The target was a type II toxin-antitoxin system PemK/MazF family toxin from Bacillus.

Target sequence: MSPKPGEIYNAFFQYEDGSGGKYRPVLVMDVDSGLFIAVAIKVTTSKPKEGFTDPIHTSRLPIKDWKAAGLDKESYAQCSTFELFKYVDLKRYRGKLSSDDYEAIYNEYLKYTS

Starting binder sequence: MKEEVGEKLARFFARDEEFRAEYSFDEILELAERLFVRFFGRYDRSDKEEFERLFLEFLRELQ

Co-folded model of the target and the binder:
């Protein structure tokens, strides 16, 4: 298996305190194929909420073509919330973002990683 | 943001038993530099010092 930027997988995403987590869709943003490590951001069905100014909410961008990307519901990429994964921990391929969705999400993601 | 990146990398390497069994401390420092550059575009002295500090801190917590 060779994950690529723009692809969505199911993966175990830990809660911030490290006490547990949940399998959820994650969106691959970049990979190191020599070490078999990817960086991916959280995908959520929770809409960004008005009145919040923190990056968790303000970095939430819609995946406009979510059905074509293999998601079951209107979904958002939480561009400020990333984690590293070994390739073996990306468990189930869901699909791939449209070019337009990926471009918008990547540009937002760069604000938090550069 | 920079501190957040260092912490995530340090935790990733410290918590993965396969990496810790396969690579020496100095080798993990080299891998961290590689991933910093590859994923986040820069790696300066403060990045290195922060990663080393946090990695050792997480390792102590495992003992």
């Amino acid at each position: 298996m060779s994950p690529k930027p723009g692809e969505i997988y199911n993966a175990f995403f830990q809660y911030e305190d490290g006490s547990g987590g949940k399998y959820r869709p994650v969106l691959v943003m970049d990979v190191d194929s020599g070490l078999f490590i990817a960086v991916a951001i959280k995908v959520t069905t929770s809409k960004p909420k008005e009145g919040f100014t923190d990056p968790i909410h303000t970095s939430r961008l819609p995946i406009k073509d979510w059905k074509a990307a293999g998601l079951d519901k209107e979904s958002y990429a939480q561009c400020s919330t990333f984690e590293l994964f070994k390739y073996v921990d990306l468990k189930r391929y869901r699909g791939k973002l449209s070019s337009d969705d990926y471009e918008a999400i990547y540009n937002e993601y760069l604000k938090y990683t550069s | 943001m920079k501190e957040e990146v260092g912490e995530k990398l340090a935790r990733f390497f410290a918590r993965d038993e396969e990496f810790r069994a396969e690579y020496s401390f100095d080798e993990i420092l080299e891998l961290a530099e590689r991933l910093f550059v590859r994923f986040f575009g820069r790696y300066d002295r403060s990045d290195k010092e922060e990663f080393e500090r946090l990695f050792l801190e997480f390792l102590r917590e495992l003992q």

All structures were computer models, and the effects on binding were predicted from them, not measured.

## Mutant 1: F12N, F39Y

In the starting binder, the first baseline, F12 on helix 1 lay against target I37, L84, F85 and K86. Binder F39, on helix 3, nestled among target strand residues D30, V31, D32, I37, A38, V39 and L84. Together, F12N and F39Y were predicted to diminish binding greatly. No reliable pose emerged. Losing one nonpolar ring and adding a hydroxyl to the other may both have disrupted packing.

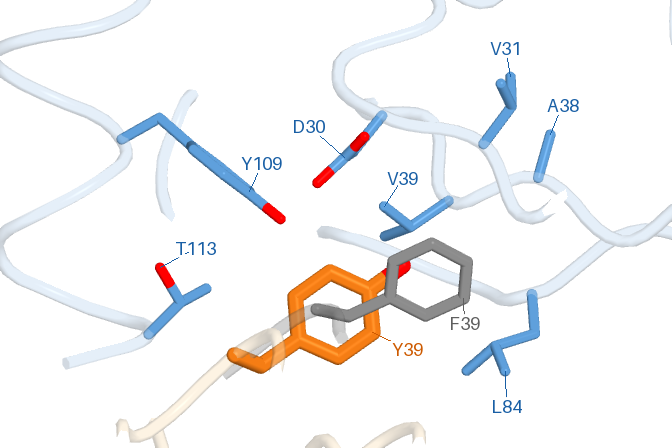
F39Y laid onto the baseline pose, with the old side chain gray, the new one orange and target residues, including D30, V39 and L84, blue. Dashes in these pictures mark polar contacts in a single prediction; the description keeps to bonds found in a majority of the models.

## Mutant 2: A21E, E57K

A21E on binder helix 2 and E57K on helix 4 replaced residues with no lasting target contact. The mutant scored level with the baseline and was not kept. Neither new side chain engaged the target, which probably explained why the altered charges mattered little.

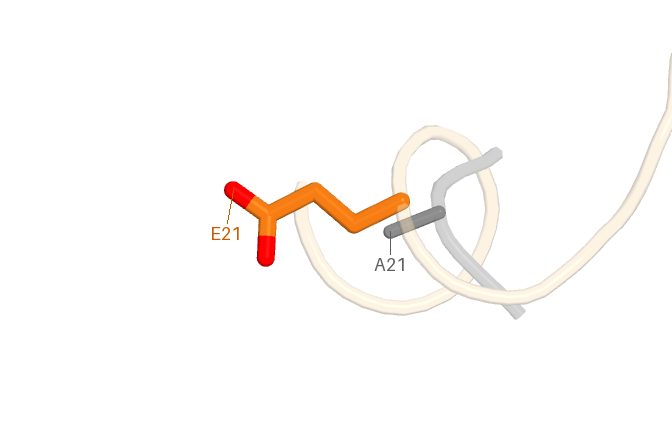
A21E, with no target residue near enough to be drawn.

## Mutant 3: L35R, F39M

L35R replaced a helix 3 leucine that touched target D32, L35 and I37, while F39M removed the nearby ring. The pair scored far below the baseline. The binder could not be placed with confidence. Arginine plausibly brought charge into a partly nonpolar patch, and flexible methionine may have substituted poorly for a flat ring.

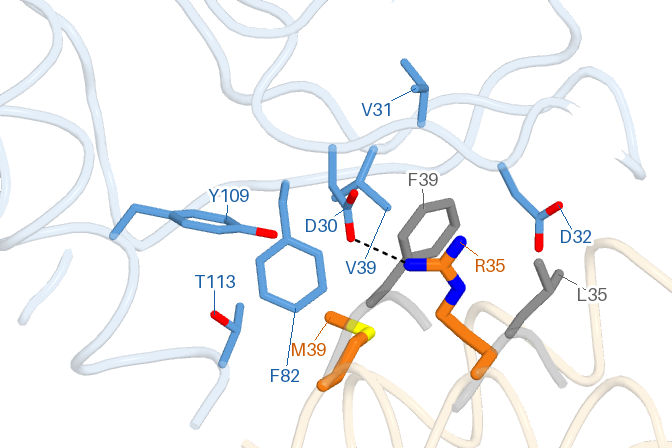
F39M and L35R near target D30, V31, D32 and V39.

## Mutant 4: D16P, R34M

D16P altered a binder loop residue that formed a salt bridge with target K86. R34M replaced a helix 3 arginine that paired with target D32 and leaned on target L35. A large loss of binding was predicted. The pose was uncertain, but neither replacement carried a charge, so the missing salt bridges were a likely cause.

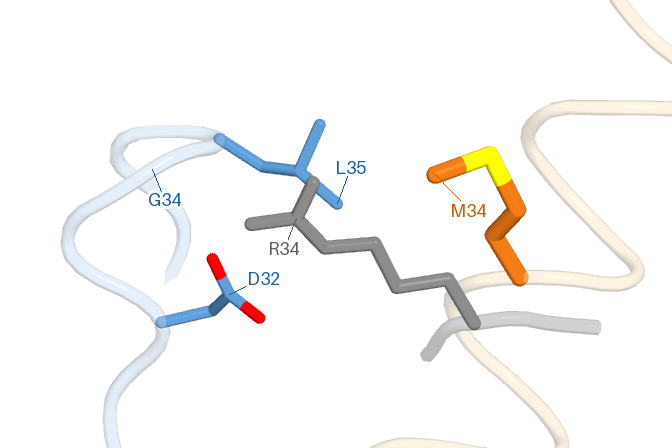
R34M beside target D32, G34 and L35.

## Mutant 5: M1Y, F39R

M1Y changed the binder's first residue, which rested on target Y112, and F39R replaced the ring lying over target V31, I37 and V39. This mutant scored far below the baseline. It gave no dependable pose, possibly because burying arginine among nonpolar side chains is costly.

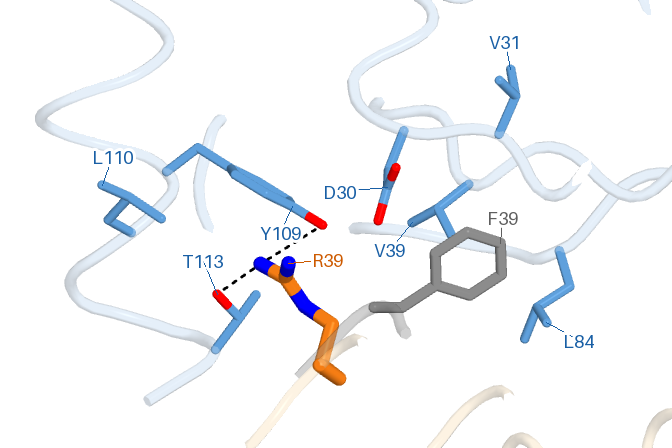
F39R with target D30, V31, V39 and L84.

## Mutant 6: R15H, L35N

R15H replaced a helix 1 arginine hydrogen-bonded to target Q14, and L35N replaced the leucine against target D32, L35 and I37. The mutations were predicted to diminish binding. Binder H15 held no steady contact, and N35 only grazed the leucine's former partners and target L84. Binder F39 also lost contact with target A38, suggesting that the polar asparagine loosened neighboring packing.

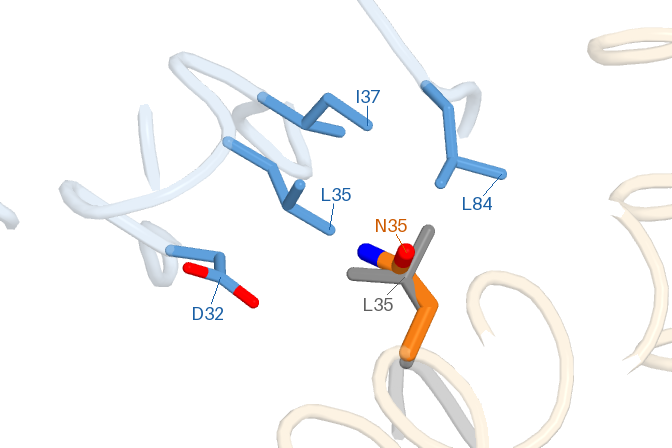
L35N with target D32, L35, I37 and L84.

## Mutant 7: F12M, F39A

F12M and F39A replaced the two binder rings that shared target I37 and L84. The result scored far below the baseline. No trustworthy pose was available, but alanine presumably left most of the space at position 39 empty, and methionine may have fitted position 12 less well.

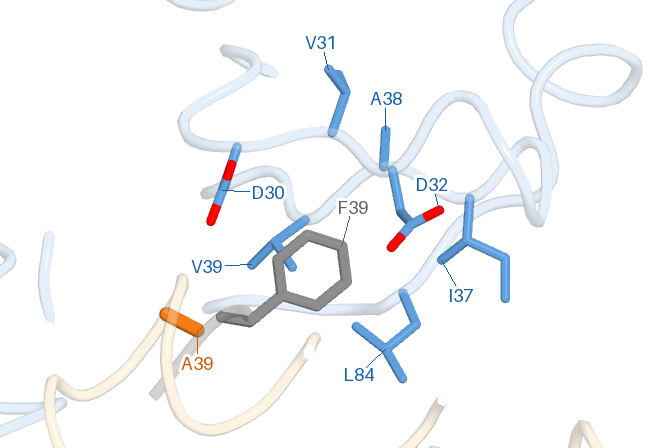
F39A facing target V31, I37, V39 and L84.

## Mutant 8: F12Y, F39S

F12Y added a hydroxyl to the ring beside target F85 and K86, while F39S swapped the ring over target V31 and V39 for a small polar group. Predicted binding diminished sharply, and the binder had no well-defined placement. Keeping position 12 aromatic was apparently not enough with serine at 39.

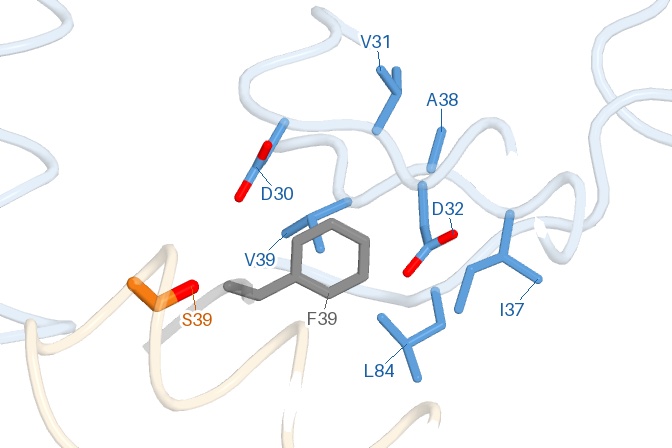
F39S among target D30, V31, I37 and V39.

## Mutant 9: F19M, F39Y

F19M changed a helix 2 residue touching target I37 and K86, and F39Y again extended the ring over the target strands. The mutant scored far below the baseline. Binder M19 only brushed target L35 and I37. Binder Y39 touched target D30 and V39 and hydrogen-bonded to the backbone of target V31 and D32, but no longer packed against target I37, A38 or L84. Binder R15 also lost its bond to target Q14. The new hydrogen bonds seemingly could not repay the lost packing.

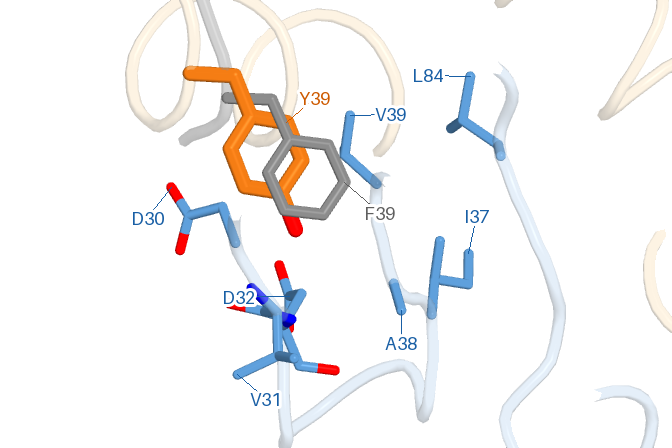
F39Y with target D30, V31, D32 and V39.

## Mutant 10: V5W, F39N

V5W enlarged a helix 1 residue resting on target F82, and F39N put an amide in place of the strand-facing ring. They were predicted to diminish binding greatly. Binder W5 reached target F82 and T113, but N39 barely met target D30 and T113. Other contacts shifted, with binder F40 leaving target F82 and gaining target S114. Added bulk at position 5 apparently did not offset the missing ring.

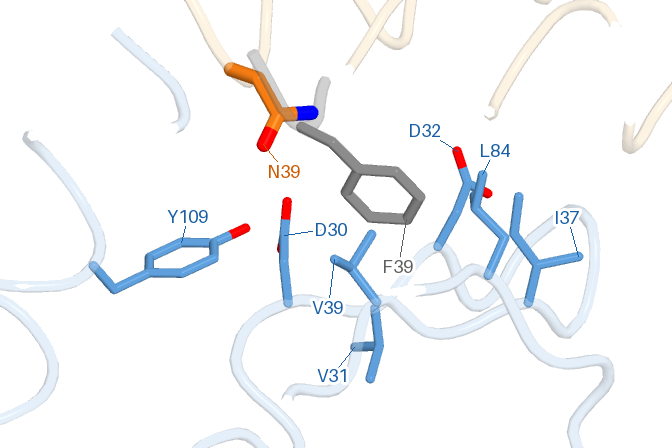
F39N near target D30, I37, V39 and L84.

## Mutant 11: V5I, K48R

V5I lengthened the side chain against target F82, while K48R changed a helix 4 residue with no stable target contact. Predicted binding was essentially unchanged, so the baseline stayed. Binder I5 still touched target F82 and binder R48 found no partner, as might be expected of conservative swaps.

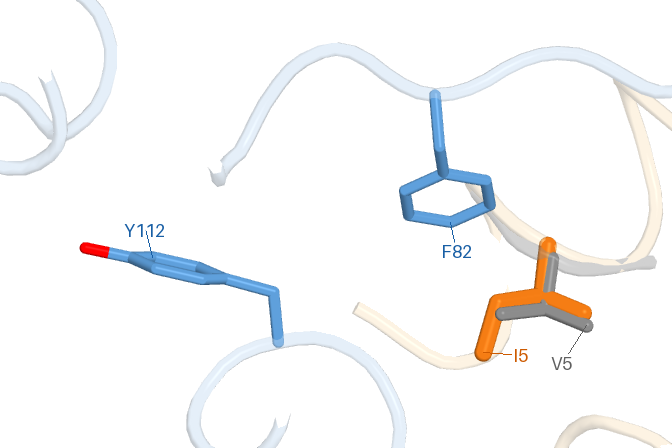
V5I beside target F82 and Y112.

## Mutant 12: R34Y, F39V

R34Y replaced the arginine paired with target D32, and F39V shrank the side chain covering the target strands. This combination scored below the baseline. Binder Y34 hydrogen-bonded to target D32 and lay against it and target L35, while binder V39 only skimmed target D30 and V39. Target D32 lost contact with binder L35 but gained a salt bridge from binder R38. Valine was probably too small, though the new polar contacts may have softened the loss.

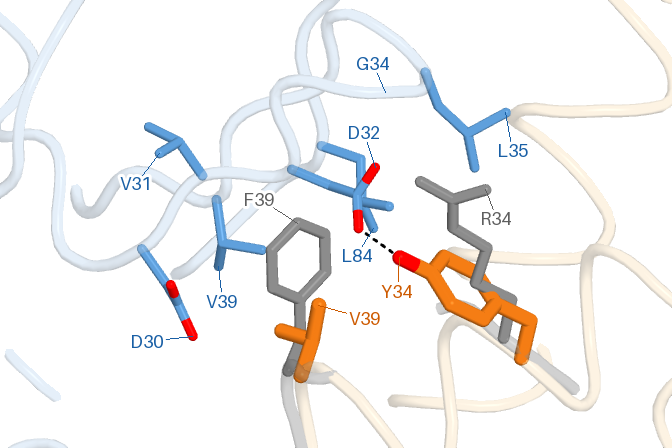
F39V and R34Y with target D30, D32, L35 and V39.

## Mutant 13: V5I, E17P

V5I, at the contact with target F82, was now paired with E17P, at a site without steady target contact. The pair was predicted to boost binding and became the baseline. Binder I5 stayed on target F82, binder P17 engaged nothing, and binder F19 lost target I37, so the contacts did not explain the gain. Proline often suits the first turn of a helix and may have steadied the start of helix 2.

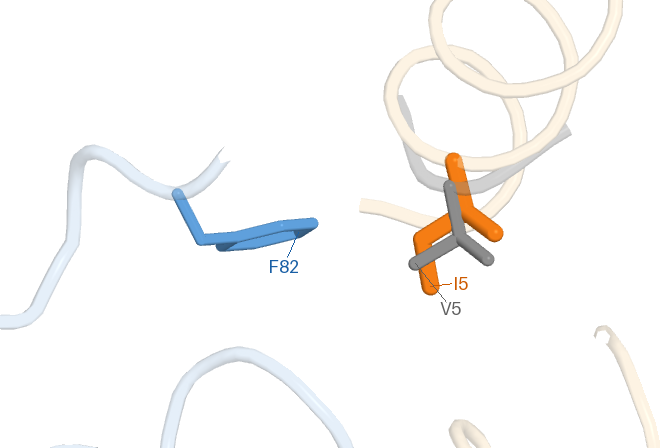
V5I next to target F82.

## Mutant 14: R38Y, F40G

R38Y replaced a helix 3 arginine that formed a salt bridge with target D30 and a hydrogen bond to the backbone of target V31. F40G removed a loop side chain resting on target F82 and T113. The mutant scored far below the new baseline. Its pose was unresolved, but the lost charge pair, missing ring and more flexible loop could all have contributed.

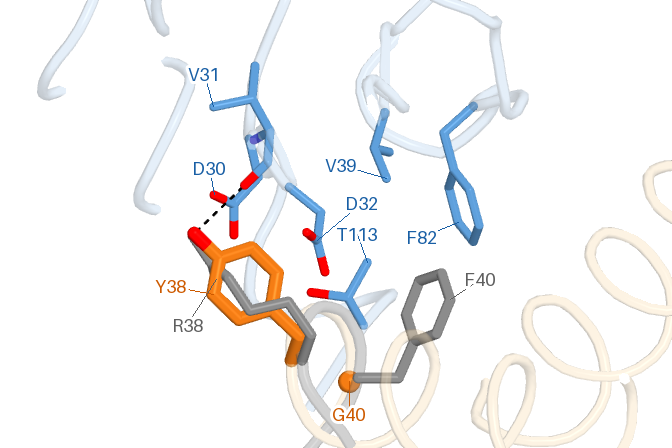
R38Y and F40G with target D30, V31, F82 and T113.

## Mutant 15: I5V, D44S

I5V restored valine opposite target F82, and D44S changed a loop residue lacking a steady target partner. The mutant scored about even with the baseline, which was retained. Binder V5 touched target F82, and binder S44 made no lasting contact. Together with mutant 11, this pointed to E17P as the likelier source of the earlier gain.

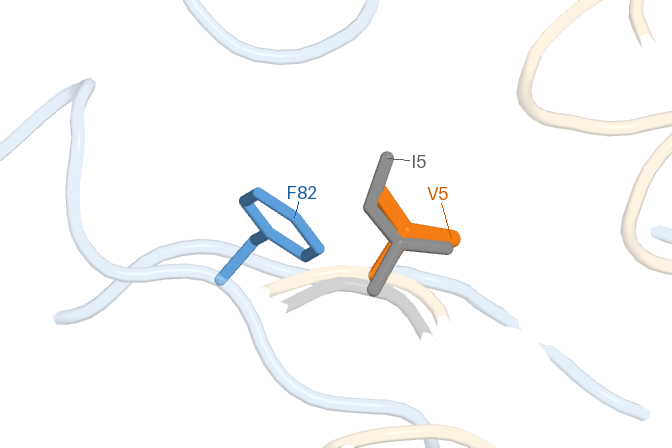
I5V next to target F82.

## Mutant 16: R34H, F40Y

R34H shortened the residue contacting target D32 and L35, while F40Y added a hydroxyl to the ring on target F82 and T113. Binding was predicted to diminish. Binder Y40 kept both contacts, but H34 made only a hydrogen bond to target D32. Binder I5, L35 and F39 lost target F82, I37 and A38, respectively, although binder R11 gained a salt bridge to target E83. A weaker link at position 34 may have loosened the wider interface.

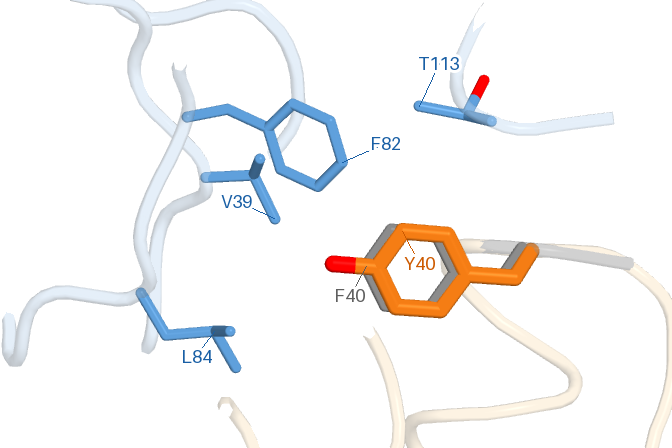
F40Y among target V39, F82, L84 and T113.

## Mutant 17: E4R, F39A

E4R reversed the charge of a helix 1 residue that grazed target S80, and F39A again removed the ring from the target strands. The pair scored far below the baseline. Binder R4 formed a salt bridge with target E16, while binder A39 merely brushed target T113. The added charge pair was probably a poor trade for the ring's packing.

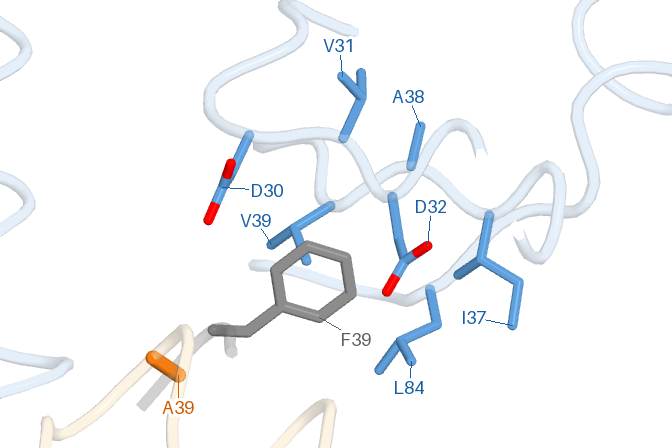
F39A opposite target V31, I37, V39 and L84.

## Mutant 18: L35F, R38K

L35F enlarged the residue against target D32, L35 and I37, and R38K changed the partner of target D30 and V31. These mutations were predicted to diminish binding severely. Binder F35 retained target L35 and I37. Binder K38 kept the backbone bond to target V31 and touched target D32, but lacked the salt bridge to target D30. Binder F19 traded target K86 for I37, and binder F39 lost target I37 and A38. The added ring may have crowded F39, while lysine seemed unable to reproduce arginine's geometry.

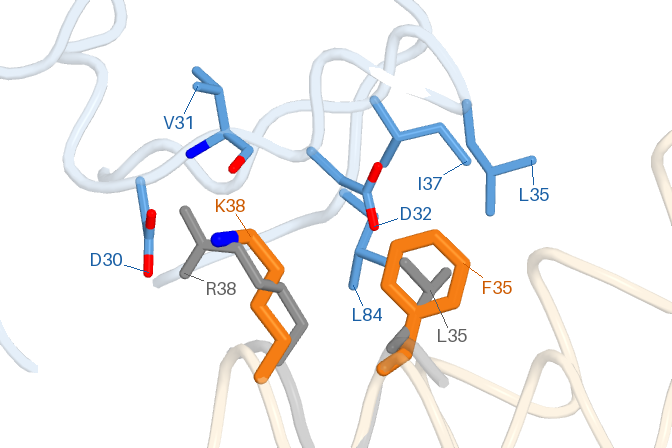
L35F and R38K with target D30, V31, D32, L35 and I37.

## Mutant 19: M1G, G41P

M1G removed the side chain on target Y112, and G41P replaced a loop glycine with no steady target contact. The mutant scored above the baseline and replaced it. Binder G1 scarcely touched target Y112, and binder P41 made no lasting contact. However, binder R42 now rested on target L110 and S114, and binder E4 on target F82. Proline may have held the loop in a helpful shape, although neither mutation was tested alone.

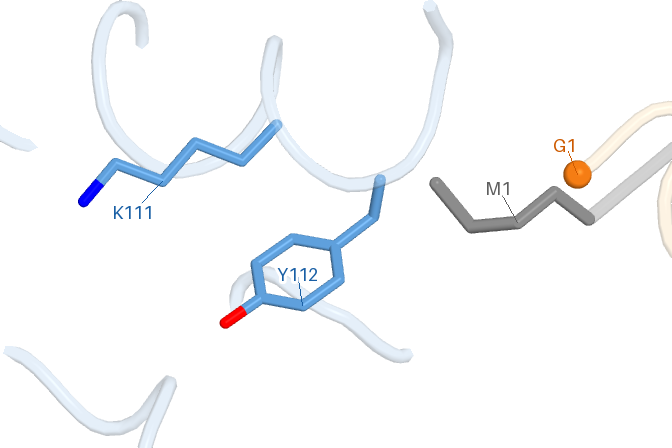
M1G near target K111 and Y112.

## The best design and what the target favored

Mutant 19 was the best design, carrying M1G, V5I, E17P and G41P. It scored far above the starting binder and had a confidently modelled interface.

Final binder sequence: GKEEIGEKLARFFARDPEFRAEYSFDEILELAERLFVRFFPRYDRSDKEEFERLFLEFLRELQ

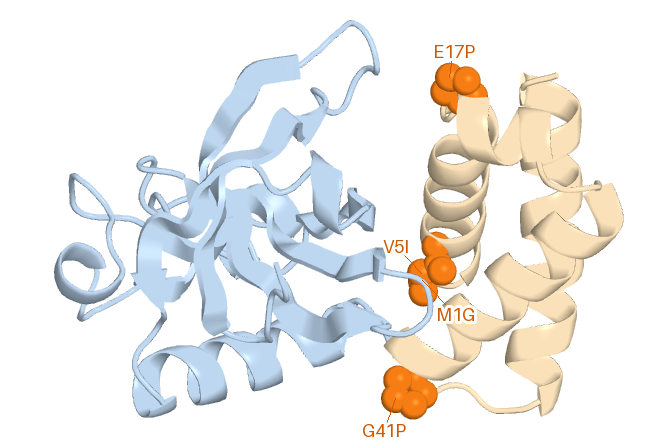
The whole final complex, with the target pale blue, the binder pale orange and side chains that differ from the start as orange spheres.

The predictions favored a nonpolar center of binder F12, L35 and F39 over the target strands around I37 and L84. The evidence was broadest for phenylalanine at 39: every mutant that replaced it scored lower, although each carried a second mutation. Leucine appeared to suit position 35, where mutants with polar, charged or bulkier residues fell behind. The case for F12 rested mainly on its contacts, since it only ever changed alongside F39.

Around that center, the models favored complementary charges: binder R34 with target D32, binder R38 with target D30, binder K8 with target E83, and binder D16 and E18 with target K86. They also retained binder F40 and either valine or isoleucine at position 5 against target F82.

Predicted binding fell in mutants that disturbed the central packing or replaced R34 or R38, even when new polar contacts appeared. Both gains came in mutants that preserved those residues and introduced a proline with no steady target contact, at a helix start or in a loop, where it may have stiffened the binder.